# Designing a two-helix minibinder against a WXG100 protein

The starting design is an 87-residue minibinder made of two helices and a connecting loop. It lies along the helices of a WXG100 family type VII secretion target from Lentzea.

Target sequence: MSGNAFEVTTADLDALAKHIGDISDQIQGEARTVRGAAEQVQSTWAGDAAAAFQNLMNRMDEDVRKLNEALREIQAAIASTADVYQRNEEEQKQAVQGIAGRL

Starting binder: DDDDDDDDKKDAADKIKDIVDEVEDEFNKHFNEVDDELDELIKKAKDKDLKKKLKDIKKRLEKARDRMNKIFDRIKDFFEKLVELFA

Co-folded model of the target and the binder:
């Protein structure tokens, strides 16, 4: 296929998946930063406030886990799309070459 | 003293709010960059099935951003109410 600069490539999809993976890694790192800061704050509080704070941090941990899982699922969907598109590209190459020349 | 102890708790709350604001802002910038890349791929795609899959991925990414913003909004709201309790 000559001059098909306007079509999505598997490289385009791979780059998108990599960028989403980088975001997922950064979210995990920044979530650790927030937890670390929050744990230092917890040491200065007592009683009911400390209990409410602990519940907030447990909820944050769970929500971050769900967010990271959602990003990984998006990354996997892009990878699956790239695989399908790659197979279609190979089938088009085979069709262009013509099977009549073999027989 | 009571005033010193409350000032320490308010300072800690402000530090958490500042960290959360910076993290939220940085992630919204990251999500904007990916959203722009995805928009370009959606425009470039000629295959209807590919374009539909990319649009679905964009919707899922928007949901992920909404989850992130809700996490940080809850944290900020908690510390705002906690400061009121200490006042």
């Amino acid at each position: 296929m000559s001059g098909n600069a306007f079509e999505v490539t598997t490289a385009d999809l791979d780059a998108l998946a990599k960028h989403i993976g980088d975001i997922s890694d950064q979210i995990q790192g920044e979530a650790r930063t927030v937890r670390g800061a929050a744990e230092q704050v917890q040491s200065t509080w007592a009683g009911d406030a400390a209990a409410a704070f602990q519940n907030l941090m447990n909820r944050m941990d769970e929500d971050v886990r769900k967010l990271n899982e959602a990003l990984r699922e998006i990354q996997a969907a892009i990878a699956s799309t790239a695989d399908v598109y790659q197979r279609n590209e190979e089938e088009q190459k085979q069709a262009v070459q013509g099977i009549a020349g073999r027989l | 003293d009571d005033d010193d102890d409350d000032d320490d708790k308010k300072d800690a709350a402000d530090k958490i709010k500042d960290i959360v604001d910076e993290v939220e802002d940085e992630f919204n910038k990251h999500f904007n960059e990916v959203d722009d890349e995805l928009d370009e791929l959606i425009k470039k795609a000629k295959d209807k099935d590919l374009k539909k899959k990319l649009k679905d991925i964009k919707k899922r990414l928007e949901k992920a951003r909404d989850r992130m913003n809700k996490i940080f909004d809850r944290i900020k709201d908690f510390f705002e109410k906690l400061v009121e309790l200490f006042a």

The binder's first helix runs past target Val41, Ile27, Ile23 and Leu16, and its loop sits near the target's N-terminus. The second helix returns along target Ile78, Leu67 and Met60, so both ends of the binder meet at target Trp45.

Nothing here is measured in a lab: every structure and every effect comes from computation. Each round applies one or more substitutions to the current lead, the best design so far, and compares the result with it.

## Around target Trp45 and along the helices

Q: Binder Phe79 rests against target Trp45 and Phe53. What does Phe79 to Leu do?

A: It is predicted to stabilize the complex, and this design becomes the current lead. Leucine keeps both partners, while binder Ala13 now reaches target Trp45 and binder Ile16 reaches target Phe53. A smaller hydrophobic side chain may let the first helix settle closer to these rings.

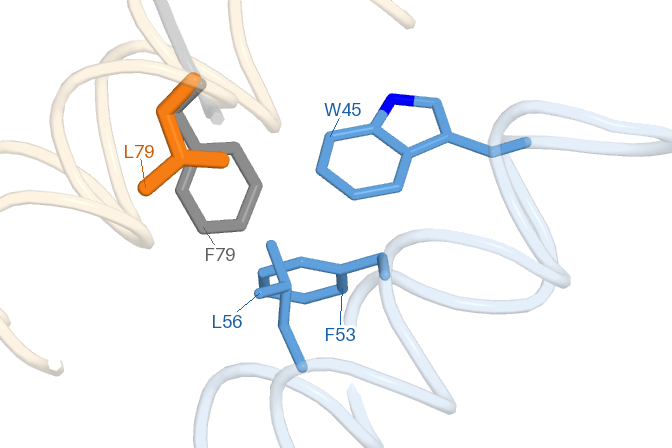
Phe79 to Leu, with the old side chain in gray, the new one in orange, and target Trp45, Phe53 and Leu56 in blue. Each close-up shows one of several predicted models, with close polar atoms joined by dashes; some don't hold up in repeat predictions, and the text doesn't count them.

Q: Binder Asp8 only grazes target Thr44. How does Asp8 to Tyr fare?

A: The substitution is predicted to be neutral and is not kept. The ring does lie against Thr44, but extra contact at this edge seems to count for little.

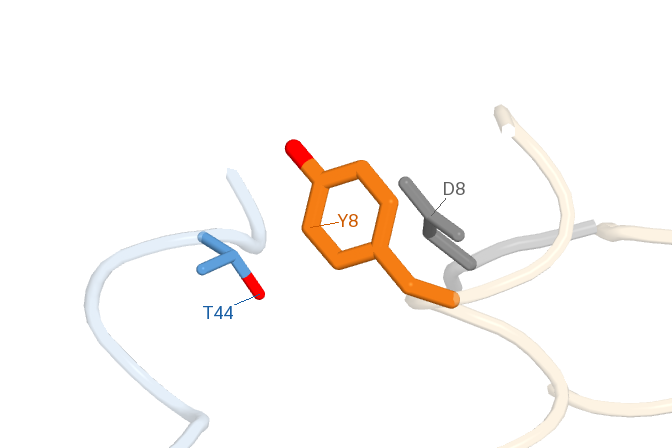
Asp8 to Tyr beside target Thr44.

Q: In the second helix, binder Lys53 makes faint contact with target Thr81. What follows from Lys53 to Phe?

A: The design comes out ahead in the prediction and takes over as the current lead. The ring covers target Ala77, Ile78 and Thr81, a largely nonpolar patch that probably suits it better than a flexible, charged lysine. Binder Lys44 loses a hydrogen bond to the backbone of target Asn4, but the gain apparently outweighs this.

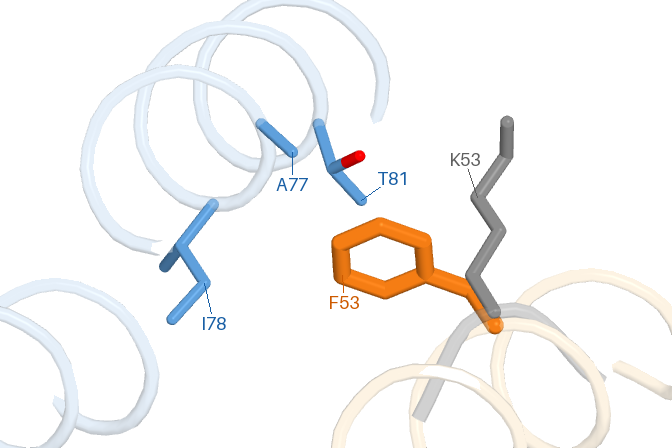
Lys53 to Phe with target Ala77, Ile78 and Thr81.

Q: Binder Phe27 touches target Ile27, and binder Phe86 touches target Trp45. What happens with Phe27 to Val and Phe86 to Tyr together?

A: The predicted effect is positive, and both substitutions join the current lead. Each new residue keeps its partner. Binder Phe31 now also reaches target Ile27 and binder His30 lies against target Glu30, though binder Leu38 leaves target Leu16. Valine may make room for its neighbors, but neither substitution can be credited alone.

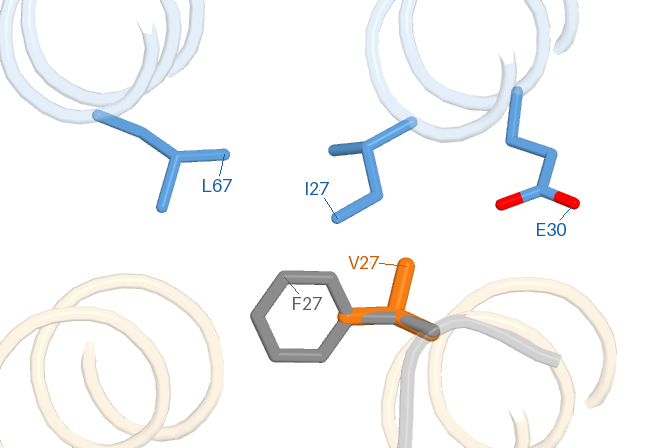
Phe27 to Val near target Ile27, Glu30 and Leu67.

## The middle of the interface

Q: Binder His30 sits on target Ile23 and hydrogen-bonds to target Gln26 and Glu30. Binder Arg67 forms a salt bridge with target Asp63, close to target Lys66. What comes of His30 to Trp with Arg67 to Lys?

A: The pair is predicted to destabilize the complex and is dropped. Tryptophan touches the same residues without the hydrogen bonds, and lysine finds no lasting partner. The larger ring, the lost polar contacts or both could be responsible.

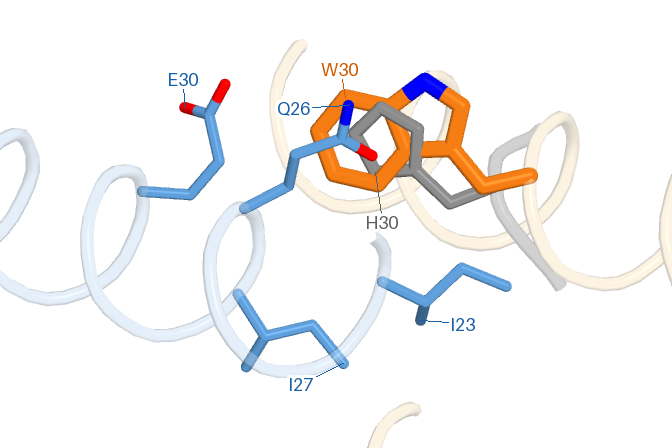
His30 to Trp among target Ile23, Gln26, Ile27 and Glu30.

Q: Binder Glu37 hydrogen-bonds to target His19 and the backbone of target Leu16, while binder Ile71 lies on target Arg59, Met60 and Asp63. How do Glu37 to His and Ile71 to Met compare?

A: The calculation shows no clear preference, so the current lead stands. Histidine keeps the bond to His19 and adds contact with target Ala15, and methionine stays on Met60 and Asp63. Binder Arg67 loses its salt bridge, which suggests that this bridge is not essential.

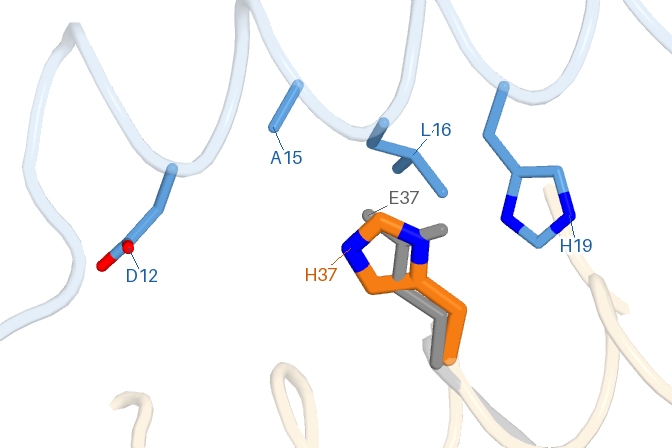
Glu37 to His alongside target Asp12, Ala15, Leu16 and His19.

Q: Binder Phe31 spans target Ile23 and Ile27. What is the effect of Phe31 to Met?

A: It is disfavored by the calculation and set aside. Methionine holds only Ile23, and neighboring binder His30 loses its hold on target Glu30. A broad, rigid ring probably bridges the isoleucines better than a flexible chain does.

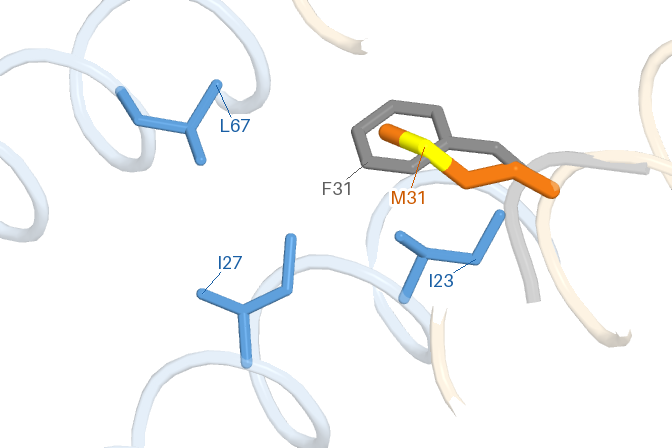
Phe31 to Met facing target Ile23, Ile27 and Leu67.

Q: Binder His30 contacts target Ile23, Gln26 and Glu30. What does His30 to Leu do on its own?

A: The prediction is essentially unchanged, and histidine stays. Leucine rests on Ile23 and Gln26 without hydrogen bonds, while binder Glu26 and Val27 take up contact with target Glu30. The histidine's bonds thus look dispensable, so their loss alone is unlikely to explain the result of the tryptophan round.

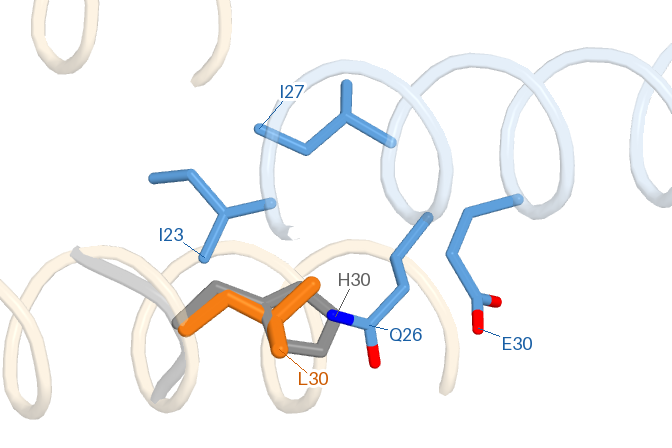
His30 to Leu with target Ile23, Gln26, Ile27 and Glu30.

## The second helix and the loop

Q: Binder Glu33 just brushes target His19, and binder Leu82 leans on target Trp45. What about Glu33 to Asn with Leu82 to Phe?

A: This design comes out behind in the prediction and is not kept. Asparagine makes no stable contact, while phenylalanine adds target Ala49 to Trp45. Binder Lys9 and Ala12 lose target Thr44, and Lys9 loses its backbone hydrogen bond with Trp45. The ring may crowd the first helix here, although the two substitutions cannot be separated.

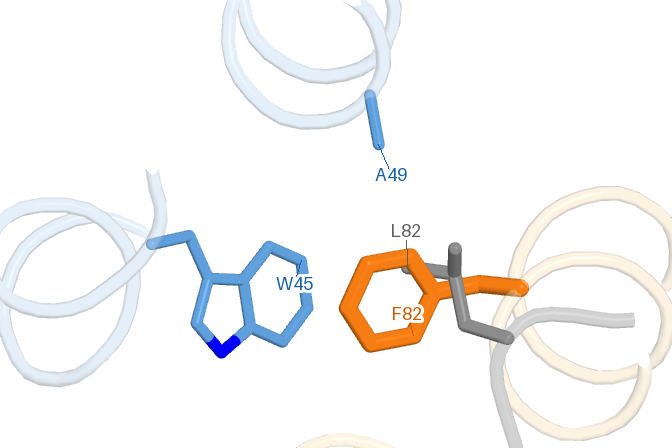
Leu82 to Phe next to target Trp45 and Ala49.

Q: Binder Ile75 nestles against target Met57 and Met60. How does Ile75 to Lys turn out?

A: It is predicted to be strongly deleterious, and isoleucine stays. Lysine touches target Leu56 and Met60 and forms a salt bridge with target Asp63, but it leaves Met57. Binder Lys9 and Ala12 again slip off target Thr44. The bridge probably cannot repay the cost of putting a charge into a hydrophobic site.

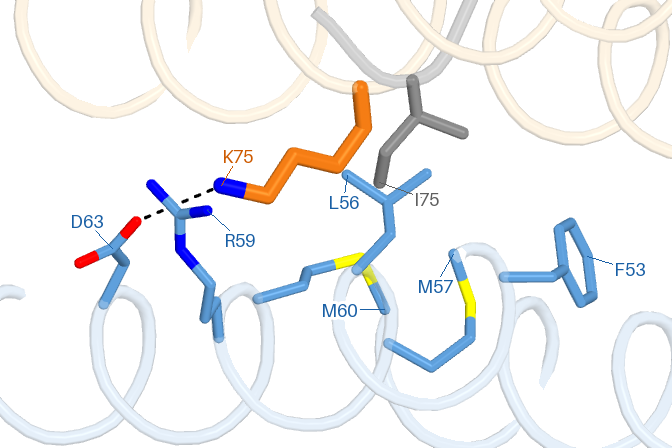
Ile75 to Lys amid target Phe53, Leu56, Met57, Arg59, Met60 and Asp63.

Q: Binder Ala64 is only just within reach of target Leu67. What does Ala64 to Phe bring?

A: The predicted effect is negative, so the substitution is dropped. The ring gains target Leu67 and Ala70, but binder Phe31 shifts from target Ile23 to Leu67, and binder Asp47 no longer lies against target Tyr85. The added bulk may disturb how the helices sit.

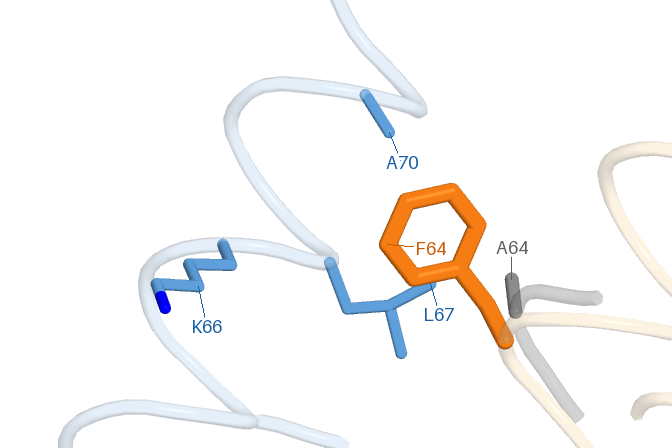
Ala64 to Phe near target Lys66, Leu67 and Ala70.

Q: In the loop, binder Asp47 has a backbone hydrogen bond with target Glu7, and it both touches and hydrogen-bonds to target Tyr85. What does Asp47 to Glu do?

A: It is predicted to be neutral, leaving the current lead in place. Glutamate keeps the Tyr85 interactions. The Glu7 bond goes, but binder Lys46 gains one to the backbone of target Ala5, which may compensate.

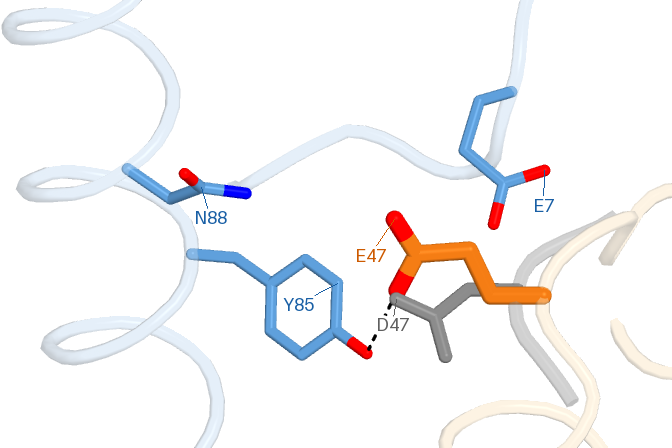
Asp47 to Glu with target Glu7, Tyr85 and Asn88.

Q: Binder Asp47 bonds to target Glu7 and Tyr85, and binder Ile75 meets target Met57 and Met60. What results from Asp47 to Ile with Ile75 to Asn?

A: The combination is predicted to destabilize the complex and is not carried forward. Isoleucine touches Tyr85 but makes neither hydrogen bond. Asparagine, like lysine before it, trades Met57 for target Leu56, and binder Lys9 loses its backbone bond with target Trp45. This fits a need for a nonpolar residue at binder position 75, though the loop substitution may contribute.

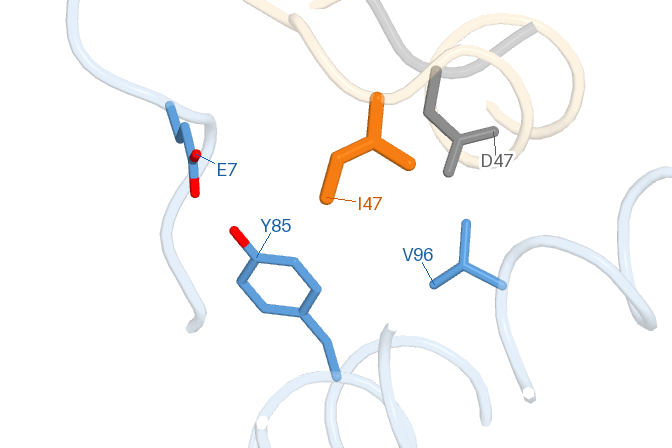
Asp47 to Ile with target Glu7, Tyr85 and Val96.

Q: Binder Ile57 sits against target Ile74. How does Ile57 to Leu fare?

A: Leucine comes out behind in the prediction, so isoleucine remains. The new side chain contacts target Ile78 in place of Ile74. Since the two are equal in size and similarly hydrophobic, the position of the branch probably matters here.

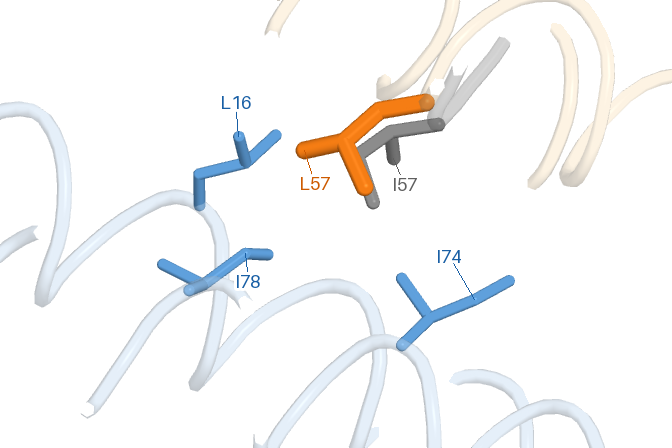
Ile57 to Leu among target Leu16, Ile74 and Ile78.

## Across both helices

Q: Binder Ile16 contacts target Ala37, Val41 and Phe53, while binder Met68 contacts target Asp63, Val64 and Leu67. What do Ile16 to Leu and Met68 to Ser do together?

A: The predicted effect is negligible, and neither is kept. Leucine exchanges Val41 for target Ala38, and serine only skims target Ile27 and Leu67. New contacts, such as binder Ile19 on target Ala37, may offset the lost methionine, but the contacts do not clearly explain this tolerance.

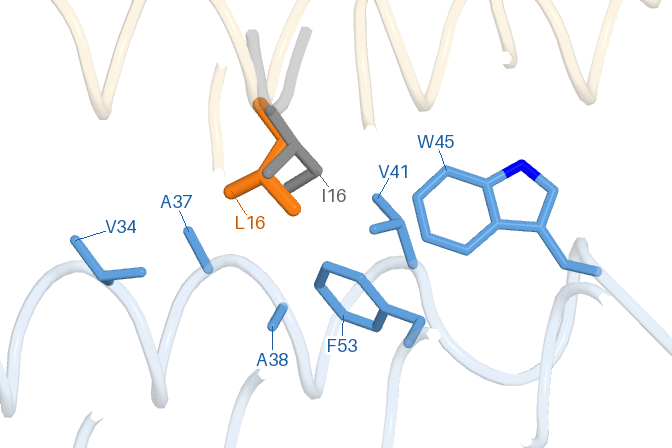
Ile16 to Leu with target Val34, Ala37, Ala38, Val41, Trp45 and Phe53.

Q: Binder Glu26 lies close to target Glu30, which carries the same charge. What changes with Glu26 to Asp?

A: The calculation rates the two about equally, and the current lead is retained. Aspartate is shorter but still negative and still near Glu30, so any repulsion presumably persists.

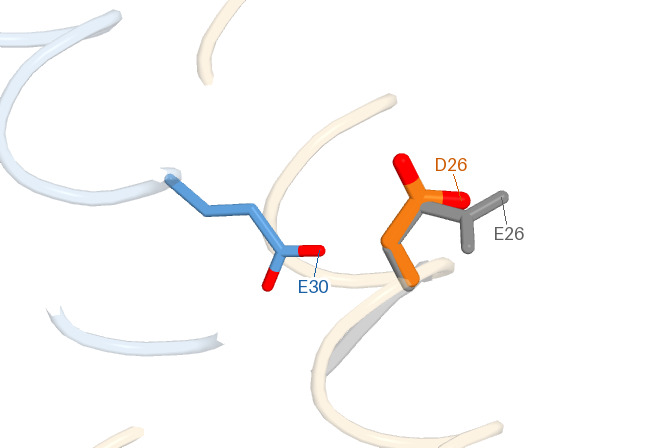
Glu26 to Asp opposite target Glu30.

Q: Binder Ile71 rests on target Arg59, Met60 and Asp63. What is the result of Ile71 to Tyr?

A: It is strongly disfavored by the calculation and discarded. Tyrosine retains only a glancing contact with Asp63, and neighboring binder Arg67 no longer lies against that residue. Methionine kept Met60 in an earlier, neutral pair, so the site seems to accept an aliphatic or flexible chain but not this bulky, rigid ring.

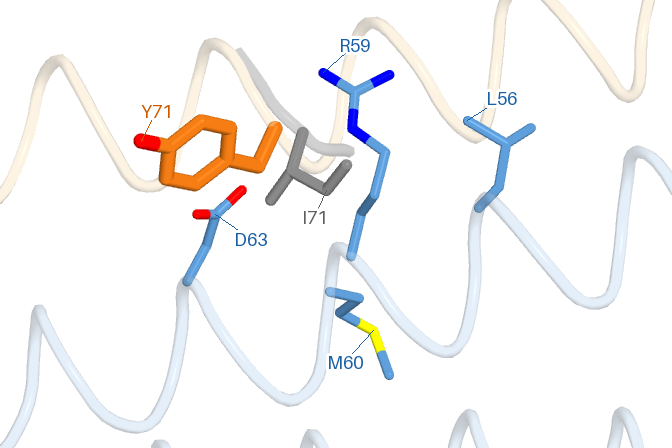
Ile71 to Tyr beside target Leu56, Arg59, Met60 and Asp63.

## The complete interface

The best design overall carries Phe79 to Leu, Lys53 to Phe, Phe27 to Val and Phe86 to Tyr. It comes out far ahead of the start in the prediction, and its interface is modelled with confidence.

Final binder: DDDDDDDDKKDAADKIKDIVDEVEDEVNKHFNEVDDELDELIKKAKDKDLKKFLKDIKKRLEKARDRMNKIFDRIKDFLEKLVELYA

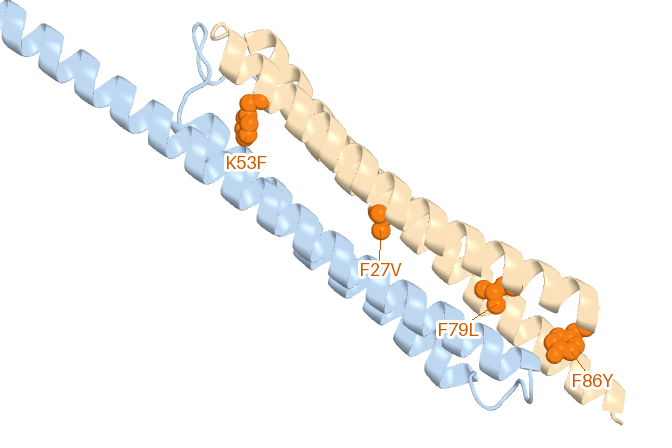
The final complex, with the target in pale blue, the binder in pale orange, and the side chains that differ from the start as orange spheres.

Q: What does this target want from a binder?

A: The predictions favor a long hydrophobic face with closely fitted side chains. Around target Trp45 and Phe53, they favor leucine over phenylalanine at binder position 79, in a cluster with binder Ile16, Phe78, Leu82 and Tyr86. Rings are favored at binder position 53, over target Ala77, Ile78 and Thr81, and at binder position 31, across target Ile23 and Ile27, with the smaller binder Val27 alongside. Isoleucine suits binder position 57 against target Ile74, and binder positions 71 and 75 against target Met60.

Polar contacts look more flexible. Binder position 30 accepts histidine or leucine, and binder position 47 accepts either acidic residue beside target Tyr85.

The predictions argue most strongly against lysine at binder position 75 and tyrosine at 71. They also disfavor phenylalanine at binder position 64 and, less certainly because they come from paired substitutions, asparagine at 75, tryptophan at 30 and phenylalanine at 82. A new contact or salt bridge is not favored when it comes at the expense of the surrounding hydrophobic fit.